The chemical problem at this site on the phosphocarrier protein HPr from Vibrio breoganii is that nonpolar and charged groups sit side by side. Its helices display alanine, leucine and valine among lysines, an arginine and a threonine, with a histidine on an adjoining loop, and a binder has to make up for the water it displaces from them. All structures and binding outcomes here are computed, not measured.

Target sequence: MKKFQDVVIGDANGLHTRPAAKLAKKASEFKSDITLFYRDGSANAKNLKDIVDLRVQGNATVALSAEGPDSEQALTDLRDLLKEA

The starting design is a 66-residue minibinder: SNYSENDLKALKEAQKVIDKYKKAKKAGRVLEGTEKRLLEIFIKYGASDDVVIKAMDEFEEIQAEQ

Structure prediction before any mutation:
């Protein structure tokens, strides 16, 4: 079953290139499939281009889903990363 | 550090774009689209996330300079 969590983005400029790369790097440390949702779109959270293409605005709310053996730790760590900035 | 051949190519090309941005800023000009150009380079060469972060750290430090 997928685990699901909302998070408000801490970065005032959204998920532009640098924070998107930080997200993709951290997400790639997990075995779980991780999906980022924003408005009508979704992205593989392990893929820089997919994340940037969502055009997540600063201080927006996004949703994360994770499915896999480390899904709870992945959601916890990725939520904390996204809240930081 | 142990960068792949593609990472080294991406860093070399990104550095050219960053240097151009820095020179323009020193001359009082605003170069638009630099982050978009950098992203295009990272995608073209399949740059690792570490390389992207490294290059973007440098670019954003220059953006923040007075």
């Amino acid at each position: 079953m997928k685990k699901f969590q909302d998070v408000v983005i801490g970065d005032a400029n959204g998920l532009h290139t640098r924070p998107a790369a930080k997200l993709a790097k951290k997400a790639s440390e997990f075995k779980s499939d991780i999906t980022l949702f924003y408005r009508d779109g979704s992205a593989n959270a392990k893929n820089l281009k997919d994340i940037v293409d969502l055009r997540v605005q600063g201080n927006a709310t996004v949703a994360l889903s994770a499915e896999g053996p480390d899904s709870e730790q992945a959601l916890t760590d990725l939520r904390d990363l996204l809240k930081e900035a | 550090s142990n960068y792949s051949e593609n990472d080294l190519k991406a860093l070399k090309e990104a550095q050219k774009v960053i240097d151009k941005y820095k020179k323009a800023k020193k001359a009082g000009r605003v170069l638009e689209g630099t982050e978009k150009r950098l992203l295009e380079i990272f995608i073209k060469y399949g740059a690792s996330d570490d390389v992207v972060i490294k290059a973007m750290d440098e670019f954003e430090e220059i953006q923040a300079e007075q």

Binder helix 2 faces the target with E35, L39, F42 and I43, and helix 3 with D49, D50, V52, I53, M56, D57 and E60. Every substitution is in the binder, and each mutant is built on and compared with the current lead, initially the starting design.

## Mutant 1: D50Q/I53L/E60D

On helix 3, D50 forms a salt bridge with target K25, I53 rests against target A21, K22 and K25, and E60 lies along target R18. The D50Q/I53L/E60D variant should, by prediction, bind far less tightly than the starting design. It has no reliable bound structure. Losing a charge pair while reshaping two packing side chains could be responsible, but the effects cannot be separated.

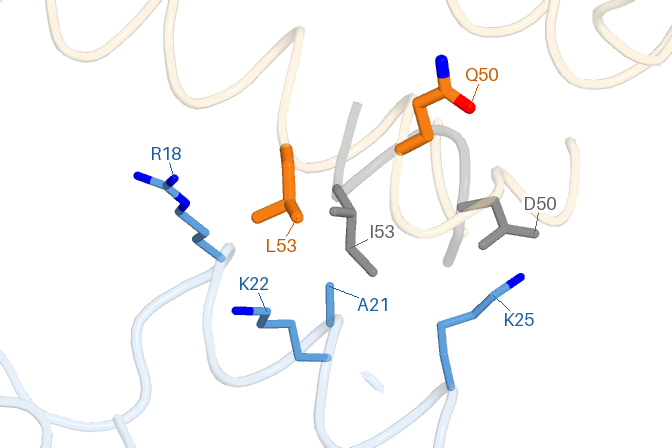
I53L and D50Q near target R18, A21, K22 and K25, with old side chains in gray, new ones in orange and target residues in blue. Dashes in these pictures mark polar contacts in a single prediction; some don't hold up in repeat predictions, and the text doesn't count them.

## Mutant 2: V52E/M56L

Binder V52 sits against target A21 and L48, while M56, a turn further along helix 3, meets target T17 and R18. Predicted consequence of V52E/M56L: greatly weakened binding. The mutant cannot be placed on the target with confidence. A likely cause is the cost of burying a carboxylate against nonpolar side chains, though M56L may contribute.

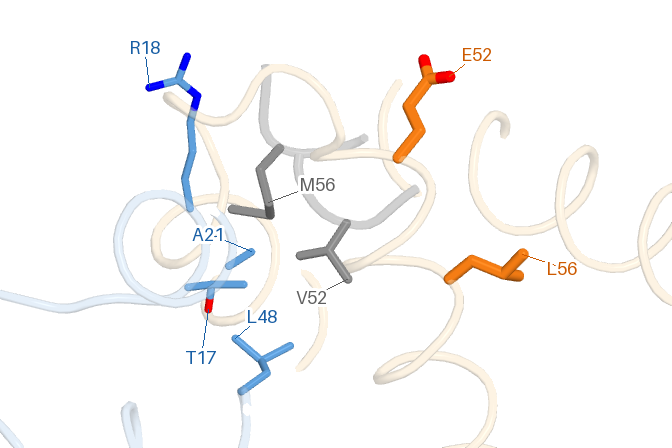
V52E and M56L laid onto the earlier design's pose, beside target T17, R18, A21 and L48.

## Mutant 3: D49L/E65M

D49 on helix 3 touches target A24 and K25 and hydrogen bonds to the K25 backbone. E65, in a binder loop, has no lasting target contact. Given D49L/E65M, the variant is expected to surpass the starting design in binding, and it becomes the current lead.

L49 keeps target A24 and K25 and also reaches A21 and L48, while M65 finds no steady partner. The backbone hydrogen bond goes, as do the bond from binder E35 to target H16 and the packing of binder D50 against target K25, although that salt bridge survives. Wider nonpolar coverage by leucine probably outweighs these losses, but D49L is not tested alone.

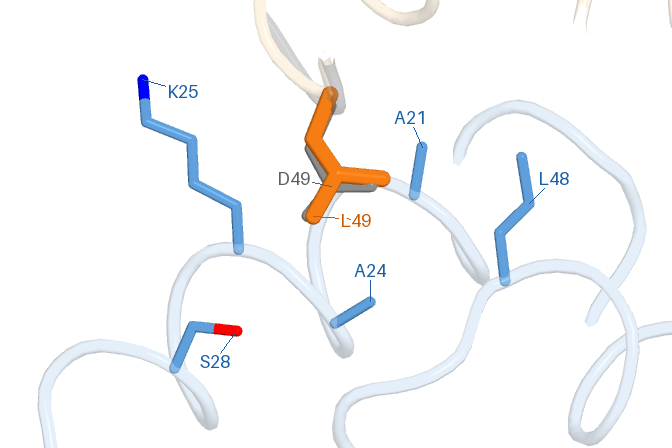
D49L among target A21, A24, K25, S28 and L48.

## Mutant 4: E35P/I43L/D50Q

On helix 2, E35 lies against target T17 and hydrogen bonds to its side chain and backbone, and I43 touches target K49. On helix 3, D50 pairs with target K25. One would expect E35P/I43L/D50Q to bind more weakly than the current lead. P35 makes no persistent contact and Q50 only grazes target K25, while L43 still meets target K49. The two lost polar interactions are the likeliest explanation.

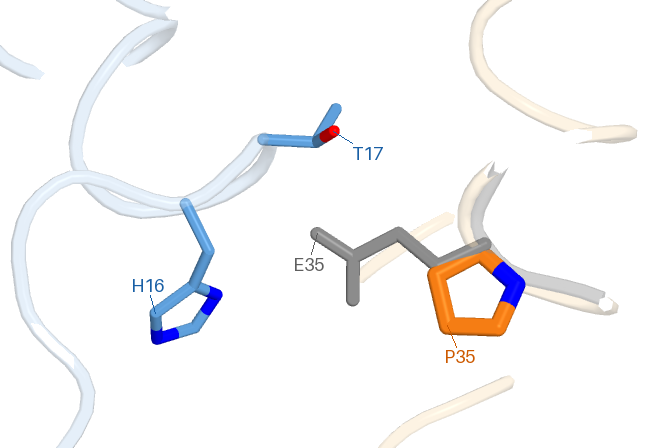
E35P beside target H16 and T17.

## Mutant 5: E35D/I43L

Here E35, the partner of target T17, is shortened by one carbon, and I43, against target K49, again becomes leucine. The E35D/I43L variant should bind more tightly in the model, and it takes over as the current lead.

D35 retains a hydrogen bond to target T17 but gives up the backbone bond and packing. L43 stays on target K49, and binder L39 now reaches T17 too. Perhaps the shorter acid lets helix 2 settle closer. Since I43L appears in both a gain and a loss, its own effect is unclear.

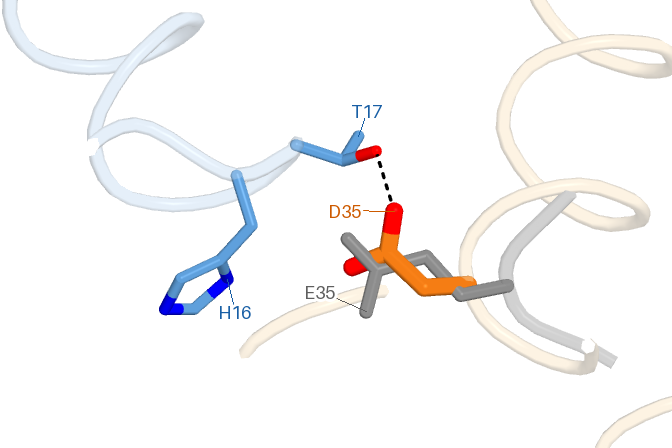
E35D beside target H16 and T17.

## Mutant 6: L39K/I53L

L39 on helix 2 spans target T17, L48 and V52, and binder I53 covers target A21, K22 and K25. Computed consequence of L39K/I53L: much weaker binding. K39 loses target L48, whereas L53 keeps the partners isoleucine had. A charge on the nonpolar patch is the natural suspect, but I53L was also in mutant 1 and may carry its own cost.

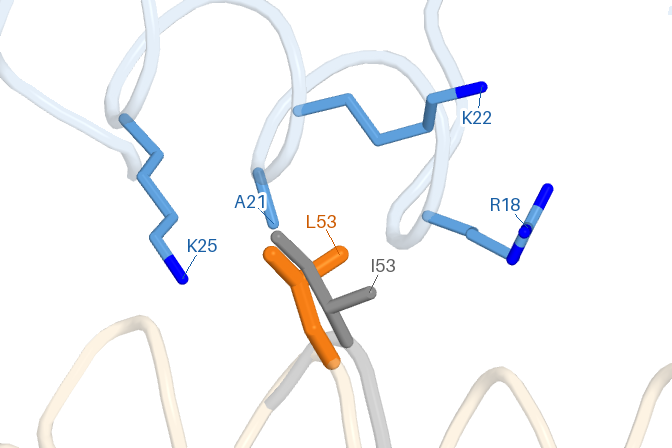
I53L facing target R18, A21, K22 and K25.

## Mutant 7: L49E/I53S

Binder L49 contacts target A21, A24, K25 and L48, and neighbouring I53 shares A21 and K25 and adds target K22. Given L49E/I53S, the variant is expected to fall far short of the current lead in binding. No dependable pose emerges. An acid and a small polar residue presumably strip helix 3 of much of its hydrophobic face.

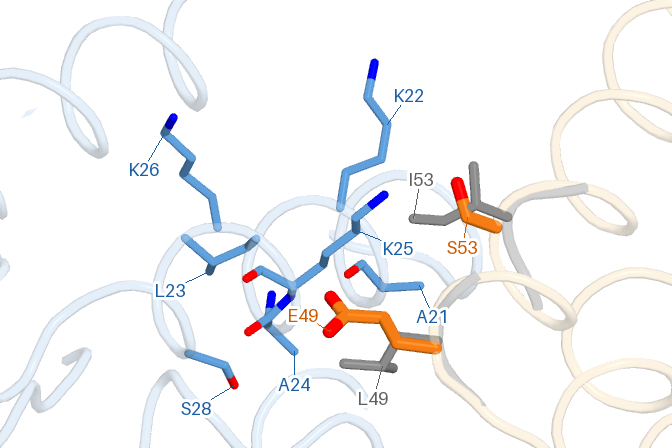
L49E and I53S overlaid on the earlier design's pose, near target A21, K22, A24 and K25.

## Mutant 8: L39N/E60N

In the current lead, L39 covers target T17, L48 and V52, and E60 hydrogen bonds to target H16 as well as lying along R18. One would expect L39N/E60N to bind far more weakly. The bound arrangement is uncertain, but asparagine is plausibly too polar to stand in for leucine and too short to match glutamate's reach.

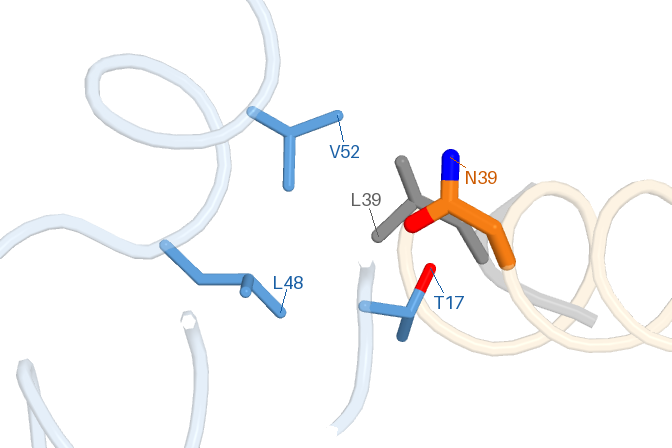
L39N next to target T17, L48 and V52.

## Mutant 9: L49F/D57E

Both side chains grow on helix 3, where L49 lies over target A21, A24, K25 and L48, and D57 forms a salt bridge with target R18. The L49F/D57E variant is predicted to bind much less tightly than the current lead. Without a trustworthy pose, one can only suggest that the ring fits poorly or that the longer acid misaligns the charge pair.

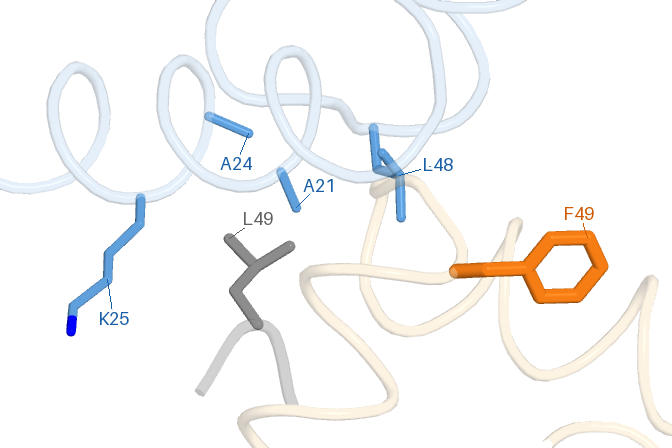
L49F superimposed on the earlier design's pose, with target A21, A24, K25 and L48.

## Mutant 10: L39Y/E60I

Binder L39, against target T17, L48 and V52, turns aromatic, and E60, against target H16 and R18, turns nonpolar. Modelled consequence of L39Y/E60I: sharply weakened binding. Y39 touches the same residues as leucine, and I60 stays on target R18 but cannot hydrogen bond to H16. That bond may matter, as may tyrosine's bulk, though the contacts alone hardly explain so large a drop.

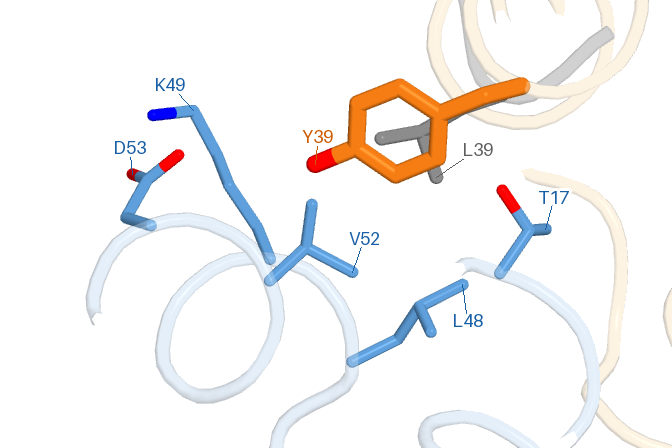
L39Y among target T17, L48, K49, V52 and D53.

## Mutant 11: L39M/L49W

These two binder leucines share target L48, with L39 also on target T17 and V52, and L49 on target A21, A24 and K25. Given L39M/L49W, binding is expected to fall far below that of the current lead. The model settles on no convincing complex. Both replacements are hydrophobic, which suggests that shape matters at one or both positions.

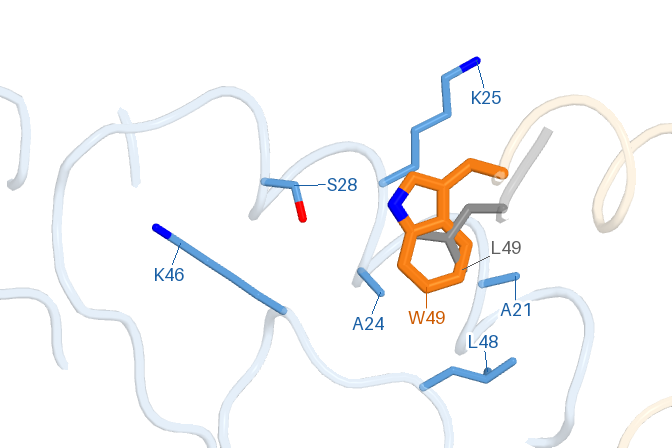
L49W near target A21, A24, K25, S28, K46 and L48.

## Mutant 12: K20A/D35H/L49A

K20 on binder helix 1 has no stable target contact, D35 hydrogen bonds to target T17, and L49 covers target A21, A24, K25 and L48. One would expect K20A/D35H/L49A to bind much more weakly than the current lead. Its contacts cannot be assigned reliably. Alanine probably leaves the patch underfilled, and histidine may fail to replace aspartate's bond.

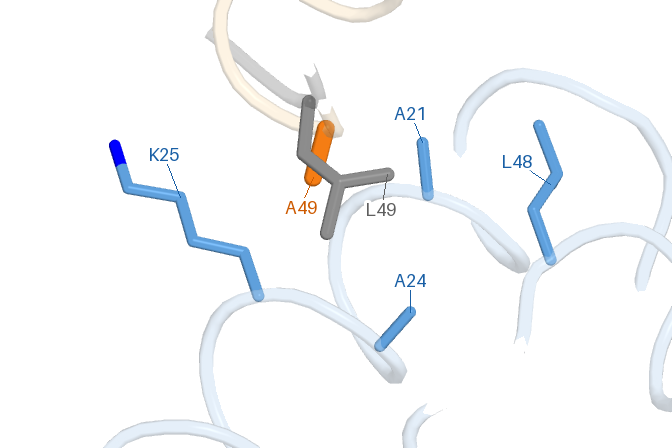
L49A opposite target A21, A24, K25 and L48.

## Mutant 13: D35T/L49M

Threonine replaces binder D35, which bonds to target T17, and methionine replaces L49 over target A21, A24, K25 and L48. The D35T/L49M variant should, as computed, bind far less tightly than the current lead. M49 keeps all of leucine's partners, but T35 only brushes target T17, and the unchanged binder L39 loses target T17 and V52. This hints that position 35 helps seat helix 2.

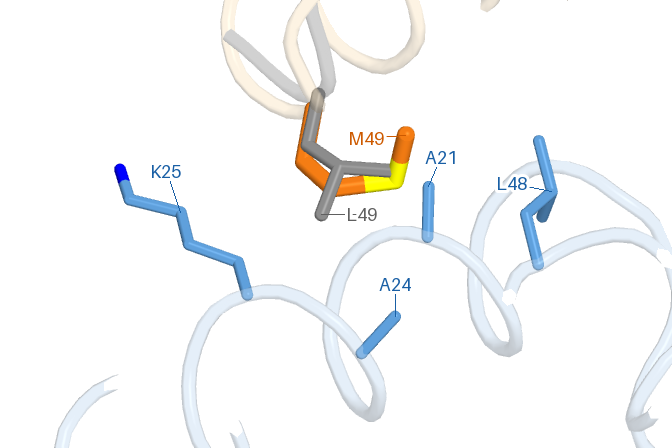
L49M against target A21, A24, K25 and L48.

## Mutant 14: D35H/M56E

Both binder residues meet target T17, D35 by a hydrogen bond and M56 by packing that extends to target R18. Predicted consequence of D35H/M56E: greatly weakened binding. E56 still touches T17 and R18 but forms no salt bridge. H35 has no steady partner, and binder L39 comes away from target T17, L48 and V52. As in mutant 13, helix 2 seems to loosen, although the new charge at 56 may also hurt.

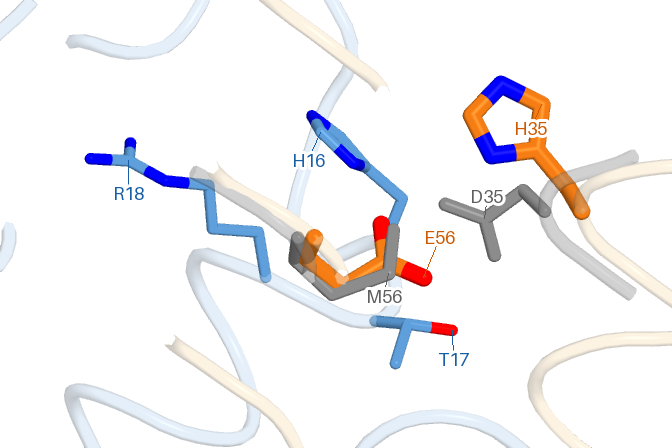
M56E and D35H around target H16, T17 and R18.

## Mutant 15: D50A/V52K

Binder D50 pairs with target K25, and binder V52 nestles against target A21 and L48. Given D50A/V52K, the variant is expected to trail the current lead in binding by a wide margin. There is no credible pose to inspect. Alanine cannot form the salt bridge, and lysine, like glutamate in mutant 2, probably puts a charge where a nonpolar group fits better.

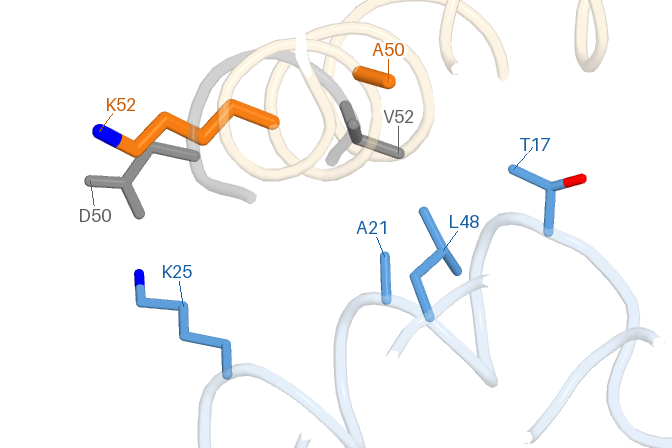
V52K and D50A placed on the earlier design's pose, with target T17, A21, K25 and L48.

## Mutant 16: L39Y/I53F/E60D

Aromatic rings replace binder L39, on target T17, L48 and V52, and I53, on target A21, K22 and K25. Binder E60, which meets target H16 and R18, is shortened. One would expect L39Y/I53F/E60D to bind far more weakly than the current lead. Its placement is unresolved. The rings may hold the helices off the target, and aspartate may not reach H16.

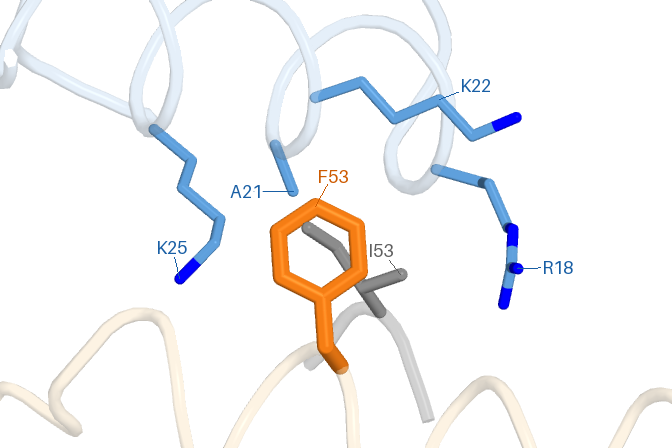
I53F beside target R18, A21, K22 and K25.

## Mutant 17: L8K/K22E/E40D

Binder L8 and K22 lie on helix 1 and E40 on helix 2, and none steadily touches the target. The L8K/K22E/E40D variant should, by prediction, bind more tightly than the current lead, and it is carried forward. The new residues make no lasting target contact either, so contacts do not explain the gain. An effect on the binder's own fold or charge distribution is possible.

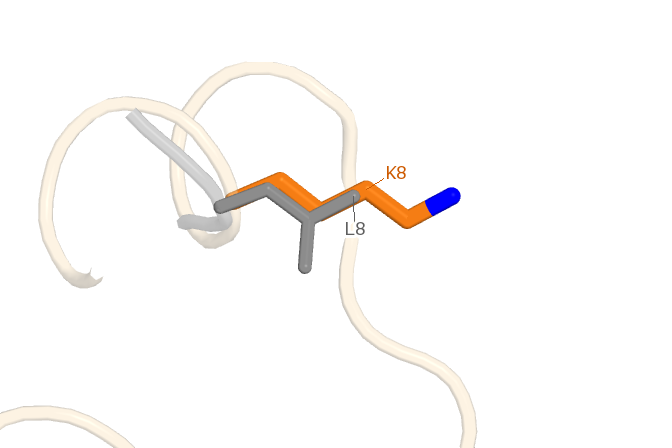
L8K, with no target residue near enough to be drawn.

## What this target wants

Mutant 17 is the best design overall. It carries L8K/K22E/E35D/E40D/I43L/D49L/E65M and is predicted to bind far better than the starting design, with a confidently modelled interface.

Final sequence: SNYSENDKKALKEAQKVIDKYEKAKKAGRVLEGTDKRLLDIFLKYGASLDVVIKAMDEFEEIQAMQ

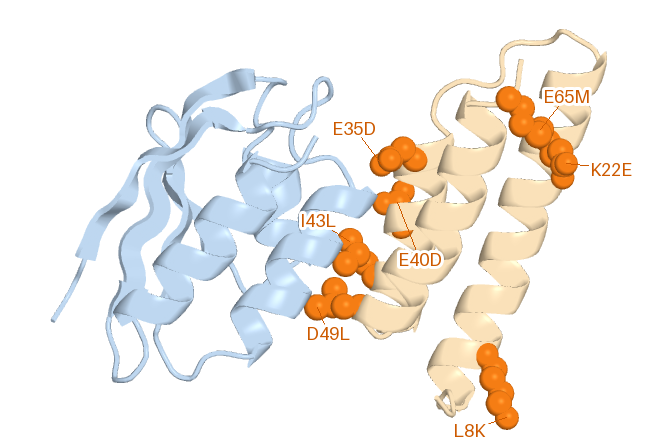
The final complex, with the target in pale blue, the binder in pale orange and side chains that differ from the start as orange spheres.

The predictions favor a core of branched aliphatic side chains: binder L39 on target T17, L48 and V52, and binder L49, V52 and I53 around target A21, with L49 reaching target A24 and L48. Binder F42 and M56 add packing at target T17, and L43 at target K49.

Around that core, they favor acids that reach a specific partner: binder D35 to target T17, D50 to target K25, D57 to target R18 and E60 to target H16.

Substitutions always came in groups, so individual preferences remain inferences, and binder F42 was never varied. With that caution, the predictions argue against charged, polar or very small residues in the core, aromatic rings at binder positions 39, 49 and 53, and giving up the hydrogen bond at 35 or the salt bridge at 50.